The starting design is a nanobody against a dynein light chain from Paragonimus, and it meets this target through its CDR2 and CDR3 loops. Every structure and change in binding described here is a computational prediction, not an experimental observation.

Target sequence: MVTVDIRHTEMEDEMKTAAVDAATHASENFTTEKEMAAYIKSQFDKKFKPVWHCVAGRDFGSYVTHHGGHIIYFYIDDRAFLLFKTG

Starting nanobody: QVQLQESGGGLVQAGGSLRLSCAASGTSVSLSVNGWYRQAPGKERELVAGIYIKVTKLYADSVKSRFTISRDNAKNTVYLQMNSLKPEDTAVYYCAAGRTLSTGTEYWGQGTQVTVSS

The two are predicted to dock like this:
Amino acid sequence: MVTVDIRHTEMEDEMKTAAVDAATHASENFTTEKEMAAYIKSQFDKKFKPVWHCVAGRDFGSYVTHHGGHIIYFYIDDRAFLLFKTG
Amino acid sequence: QVQLQESGGGLVQAGGSLRLSCAASGTSVSLSVNGWYRQAPGKERELVAGIYIKVTKLYADSVKSRFTISRDNAKNTVYLQMNSLKPEDTAVYYCAAGRTLSTGTEYWGQGTQVTVSS
Repeated sequence: MVTVDIRHTEMEDEMKTAAVDAATHASENFTTEKEMAAYIKSQFDKKFKPVWHCVAGRDFGSYVTHHGGHIIYFYIDDRAFLLFKTG
Repeated sequence: QVQLQESGGGLVQAGGSLRLSCAASGTSVSLSVNGWYRQAPGKERELVAGIYIKVTKLYADSVKSRFTISRDNAKNTVYLQMNSLKPEDTAVYYCAAGRTLSTGTEYWGQGTQVTVSS
């Protein structure tokens, strides 16, 4: 059993759930973190207008500048996902 | 034709438990993303719990650790076990199925009323 752990977000519920949908699909269907991140970024560029960026991995720190309301940081199992918008 | 039928709602005292069931026909629950949503009077419908095709689950913060979503593929049924119920859990509960939890969920049940008295 794997429960999503949202550590930080400024997103409204619809966008927050969309991020989890995309990351869960990516985790279930791809084997590399690069593929997962690419998929998530691509989905968000399509749904919510560019430009989005995604980092997927383990044991990383981050500090980014982002468009207000457009950041989420969460875990699925032991893998972290950072998704944010610039521009 | 996909149909979802909720059952298990009712009146319960605070601190009590209920188990909601969502029986599916016309699709397999193992091939869809399934969710439970609730709507209290005067409020927007909110996601309570979701279960993705594999083992991943998502819970609303307000129900985390008290509610458990599960799926029984042999019975083609999705469950919501609700423990330590509070009056603020009072709502109509809907099950839903689709490809995701966020994009206009494709199929909805009729809803089952849960009322938690203090």

Residues are numbered sequentially along each chain, without an antibody numbering scheme. In CDR2, V55, K57 and Y59 lie along the target's N-terminal segment, where the backbone of K57 hydrogen-bonds to those of target V2 and V4. Binder Y52, K54, T56 and L58 meet a target helix bearing V20, D21, T24 and E28. CDR3 reaches the same helix, with binder T100, L101 and S102 gathered around target D21.

Each mutant is compared with the reference, the best design so far, which at first is the starting nanobody.

## Mutant 1: L31K and T103S

Together, L31K in CDR1 and T103S in CDR3 are predicted to be strongly beneficial. Position 31 has no steady target contact before or after, and position 103 only grazes target K47 with either side chain, so the contacts do not explain the gain. Lysine may suit an exposed site better than leucine, but neither mutation is tested alone. Both are carried forward in the new reference.

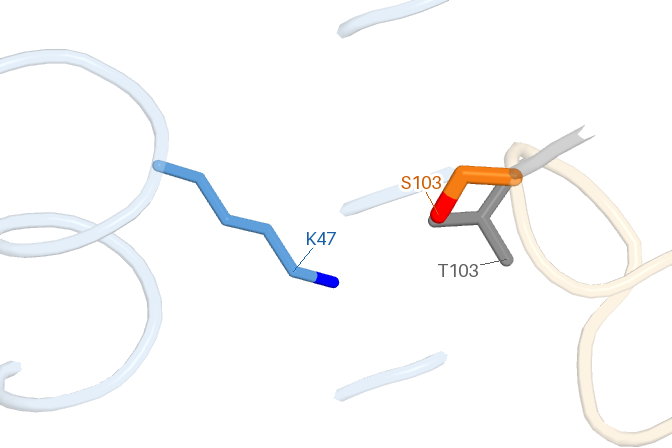
T103S near target K47, with the old side chain in gray, the new one in orange and the target's residues in blue. These views use one predicted model apiece and draw its polar contacts as dashes; a bond that most other predictions lack is treated as absent in the text.

## Mutant 2: L58I

L58I in CDR2 scores far below the reference. Leucine rests against target V4 and V20, bridging the N-terminal segment and the helix, whereas the mutant cannot be placed on the target with confidence. Isoleucine is just as large and similarly hydrophobic, so the likely problem is shape: it branches closer to the backbone. L58 stays.

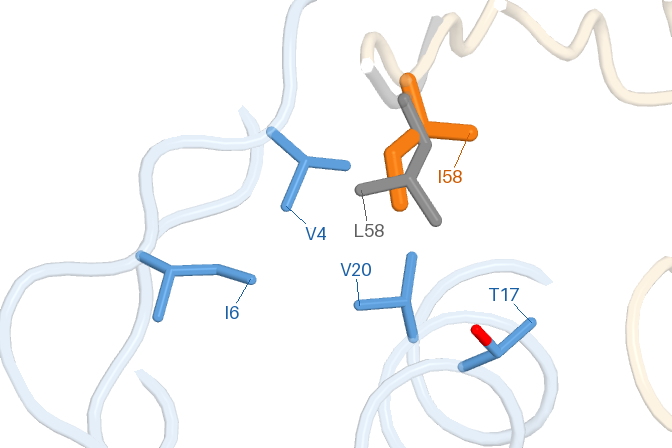
L58I among target V4, I6, T17 and V20.

## Mutant 3: T56N

The CDR2 mutation T56N is predicted to destabilize the complex greatly. Threonine packs against target T24, and with asparagine no reliable binding arrangement emerges. Trading a branched side chain and its methyl group for a longer, polar amide may spoil a close fit against the helix. The reference keeps T56.

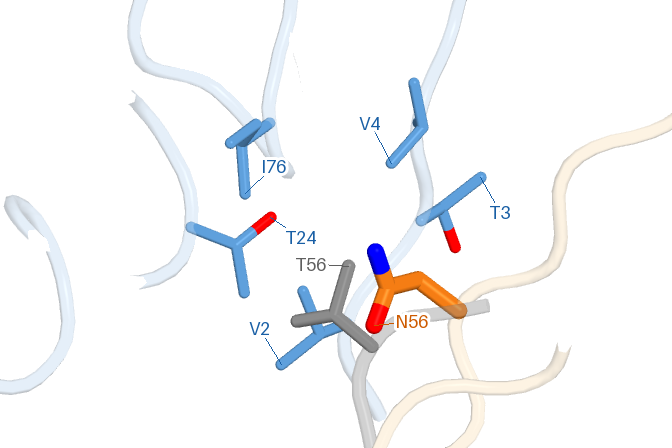
T56N with target V2, T3, V4, T24 and I76.

## Mutant 4: K57S

For K57S, also in CDR2, the predicted effect is strongly negative. Serine preserves the backbone hydrogen bonds to target V2 and V4 but loses the packing against target M1. This suggests that backbone pairing is only part of this position's role, and that the hydrocarbon stem of lysine gives the methionine a useful surface. The mutation is dropped.

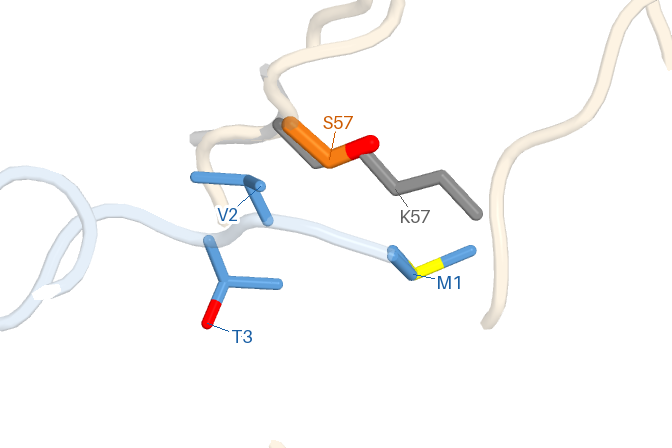
K57S beside target M1, V2 and T3.

## Mutant 5: Y59S and S102F

Combining Y59S in CDR2 with S102F in CDR3 gives a mutant that comes out far behind in the prediction. In the reference, Y59 lies against target T3, while S102 touches target T17 and A18 and hydrogen-bonds to D21 through both backbone and side chain. The mutant's placement is uncertain. Losing the ring at 59, replacing the small hydroxyl side chain at 102, or both could be responsible. Neither mutation is kept.

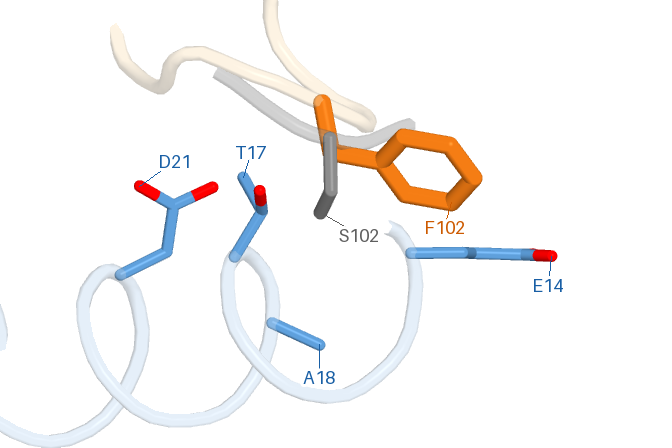
S102F with target E14, T17, A18 and D21.

## Mutant 6: Y52Q and K54A

The CDR2 pair Y52Q and K54A is predicted to be highly deleterious. Y52 covers target V20, D21 and T24 and hydrogen-bonds to D21, while K54 packs against and hydrogen-bonds to target E28. No dependable pose is found for the mutant. Glutamine lacks the broad ring, and alanine lacks the reach and positive charge that suit a glutamate, but their separate costs are unknown. The reference is unchanged.

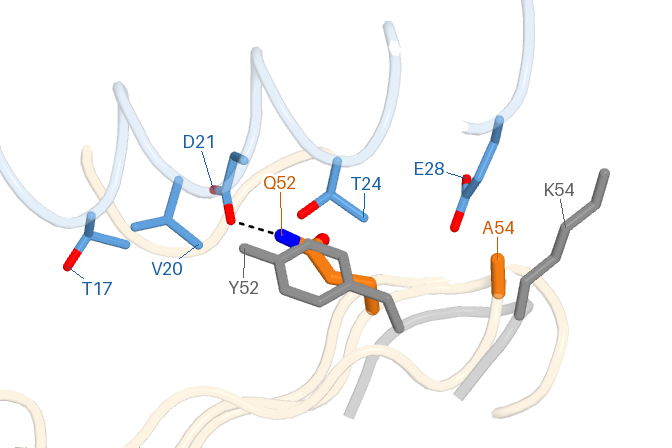
Y52Q and K54A along target T17, V20, D21, T24 and E28.

## Mutant 7: G98S

With G98S in CDR3, the nanobody scores far below the reference. Neither residue makes steady contact with the target, yet the backbone hydrogen bond from binder K54 to target E28 disappears. The effect appears indirect: glycine may allow a loop conformation or tight internal fit that serine disturbs. G98 is retained.

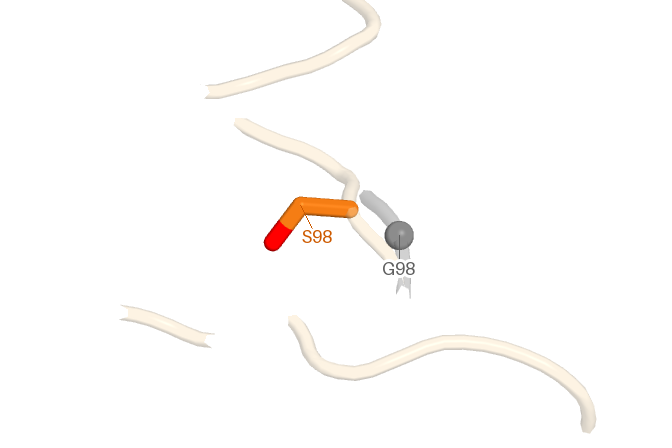
G98S, with no target residue close enough to be drawn.

## Mutant 8: L58M and S102Y

L58M in CDR2 with S102Y in CDR3 comes out behind in the prediction. Methionine still touches target V20 but exchanges V4 for K16 and T17, giving up the bridge to the N-terminal segment. Tyrosine adds packing against target E14 and keeps the backbone hydrogen bond to D21, but loses the side-chain bond that serine makes. The new contacts apparently do not repay the lost ones, although the two mutations cannot be judged separately. Both are set aside.

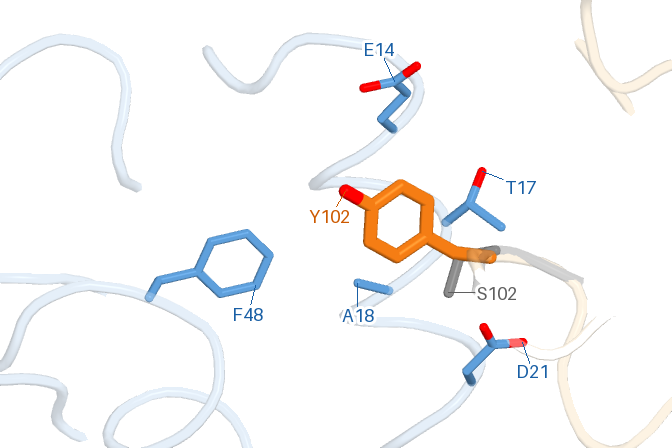
S102Y with target E14, T17, A18, D21 and F48.

## Mutant 9: K57H and L101K

A large negative effect is predicted for K57H in CDR2 combined with L101K in CDR3. The reference uses K57 against the target's N-terminal segment and the backbone of L101 to bond with target D21; the mutant has no trustworthy pose. Both new residues could in principle make the same backbone bonds, so side-chain fit at either site is a plausible cause. Neither is adopted.

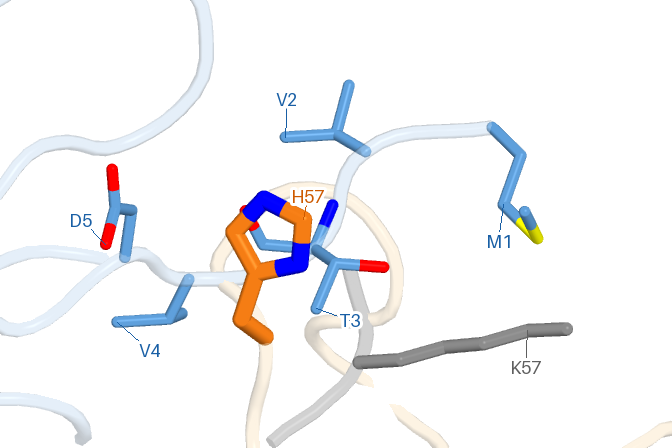
K57H, laid onto the reference pose, beside target M1 through D5.

## Mutant 10: L101F

L101F in CDR3 is predicted to be strongly deleterious. The backbone hydrogen bond to target D21 survives, and binder V55 even gains a contact with target V2, so the contacts leave the loss unexplained. The bulky ring may be harder for the loop to accommodate. L101 remains.

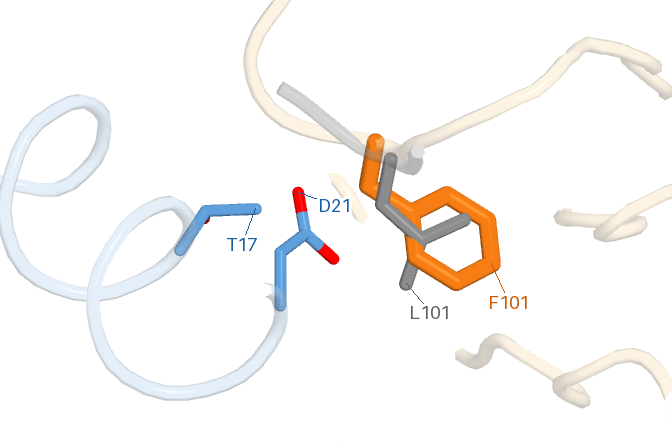
L101F near target T17 and D21.

## Mutant 11: K57L

K57L in CDR2 is predicted to stabilize the complex. Leucine keeps the backbone bonds to target V2 and V4 and the packing against M1, and it adds contact with T3. Binder V55 also regains the contact with target M1 seen in the starting design. A branched nonpolar side chain probably covers this patch better than flexible lysine, whose charge seems dispensable. This mutant becomes the reference.

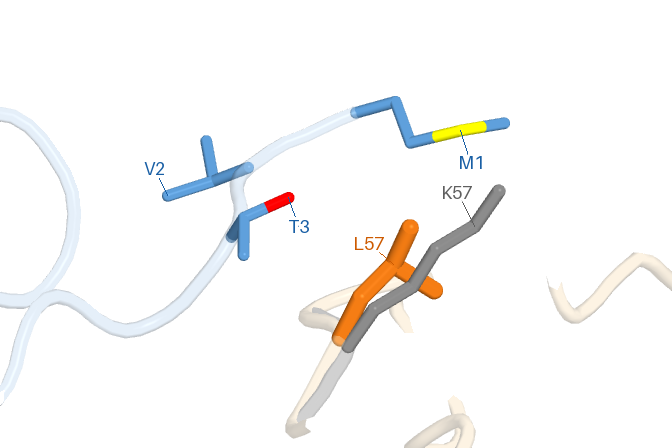
K57L beside target M1, V2 and T3.

## Mutant 12: T100P

T100P in CDR3 scores far below the new reference. Threonine sits against target D21, but the proline mutant cannot be positioned reliably. Proline restricts the backbone and may bend the stretch that presents binder L101 and S102 to the same aspartate. T100 is kept.

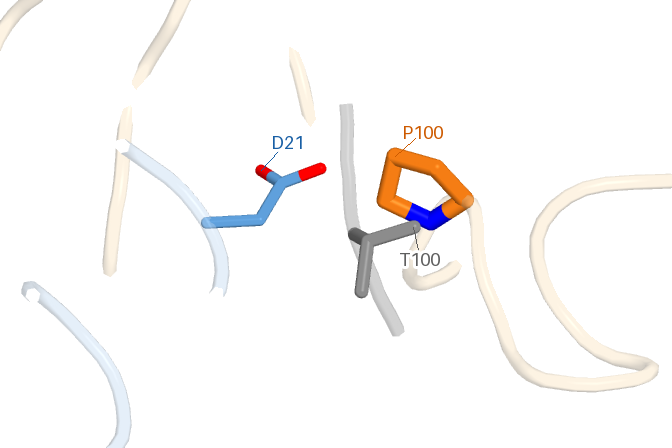
T100P, laid onto the reference pose, near target D21.

## Mutant 13: L101P

At the next CDR3 position, L101P is predicted to destabilize the complex severely. L101 bonds to target D21 through its backbone, and the mutant yields no convincing pose. Proline has no amide hydrogen to donate, so it would be expected to break that bond and perhaps reshape the loop. Since phenylalanine keeps the bond and also fares poorly, the leucine side chain probably matters too. It stays in place.

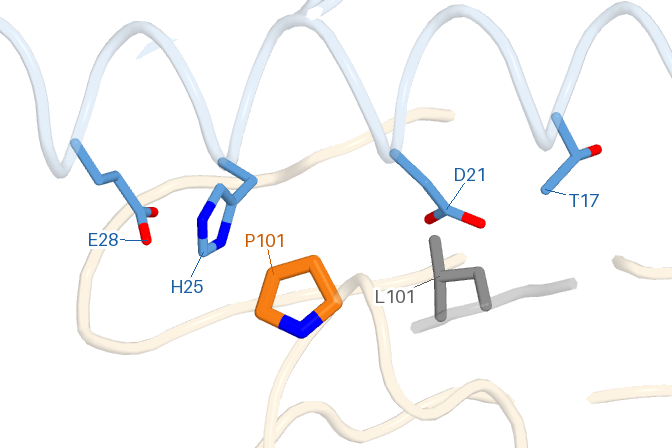
L101P, laid onto the reference pose, with target T17, D21, H25 and E28.

## Mutant 14: L57A

The prediction puts L57A in CDR2 far behind the reference. Alanine keeps the backbone pairing and still touches target M1, but loses T3. Nearby, binder V55 loses its packing against M1, while binder T56 gains contact with target V2. As with serine, a short side chain at 57 seems to cover too little of the N-terminal segment. L57 is retained.

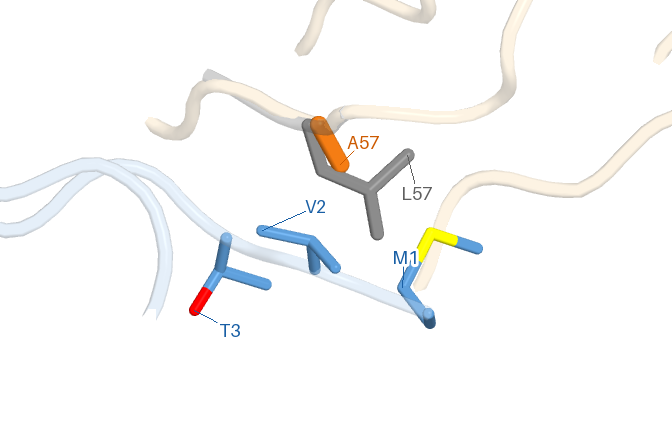
L57A beside target M1, V2 and T3.

## Mutant 15: V55G

The predicted effect of V55G in CDR2 is positive. Valine packs against target M1, whereas glycine only brushes M1 and V2, so direct contact does not account for the improvement. Glycine may let the loop turn with less strain between binder K54 and T56. The mutation joins the reference.

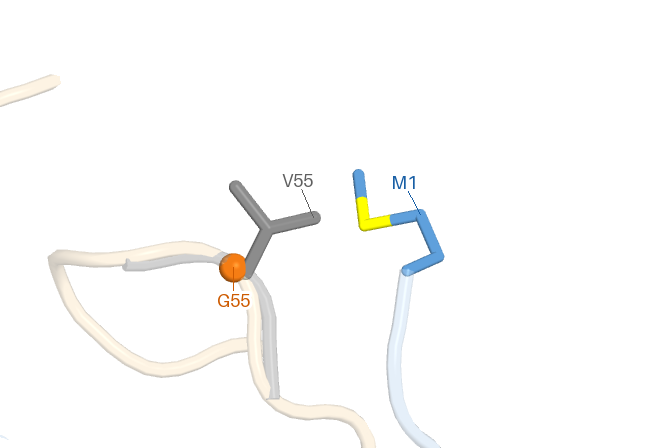
V55G next to target M1.

## Mutant 16: Y52G

Y52G in CDR2 is predicted to be severely deleterious. It removes the ring that lies over target V20, D21 and T24, along with the hydroxyl that bonds to D21, and the binding arrangement becomes uncertain. This single mutation supports an anchoring role for Y52, though it does not separate packing from hydrogen bonding. The tyrosine stays.

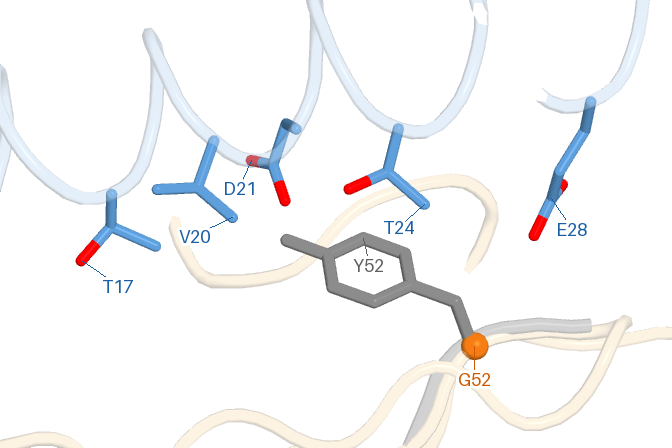
Y52G, laid onto the reference pose, with target T17, V20, D21, T24 and E28.

## The final design and the target's preferences

The best design of the series is mutant 15, which carries L31K, V55G, K57L and T103S and scores far above the start.

Final sequence: QVQLQESGGGLVQAGGSLRLSCAASGTSVSKSVNGWYRQAPGKERELVAGIYIKGTLLYADSVKSRFTISRDNAKNTVYLQMNSLKPEDTAVYYCAAGRTLSSGTEYWGQGTQVTVSS

Its interface is modelled with confidence and preserves most of the starting contacts. Binder framework residue E46 lies near target D13, a potentially repulsive pairing that no mutant tests.

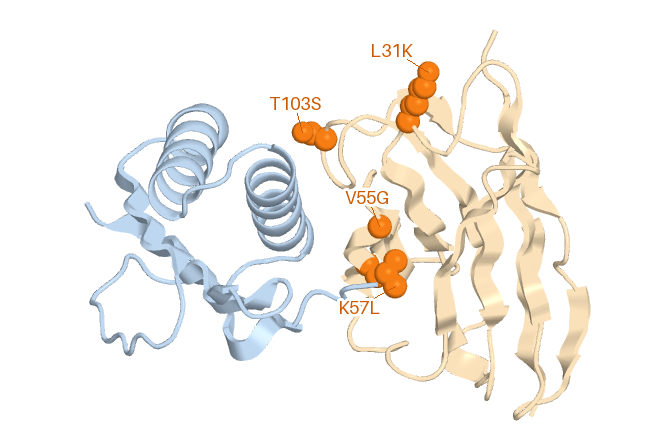
The final complex, with the target in pale blue, the binder in pale orange and the side chains that differ from the start as orange spheres.

The predictions favor a binder that holds the target's helix and N-terminal segment together. On the helix, target D21 is the focus, accepting hydrogen bonds from an aromatic tyrosine at binder position 52, the backbone of leucine at 101 and a small serine at 102. Compact threonines at 56 and 100 pack against target T24 and D21, and lysine at 54 meets target E28. Leucine at 58 bridges target V20 and V4. Along the N-terminal segment, binder position 57 does best with backbone pairing plus a nonpolar side chain large enough to cover target M1 and T3, with binder Y59 alongside. The case for K54, Y59 and S102 is less certain, because they change only in double mutants.

The predictions disfavor short side chains at binder position 57, isoleucine at 58, asparagine at 56, loss of the tyrosine at 52, proline at 100 or 101, and phenylalanine at 101. They prefer glycine at 55 and 98, where it makes little or no contact, which suggests that this target rewards loops free to take the shape that presents their contacting residues.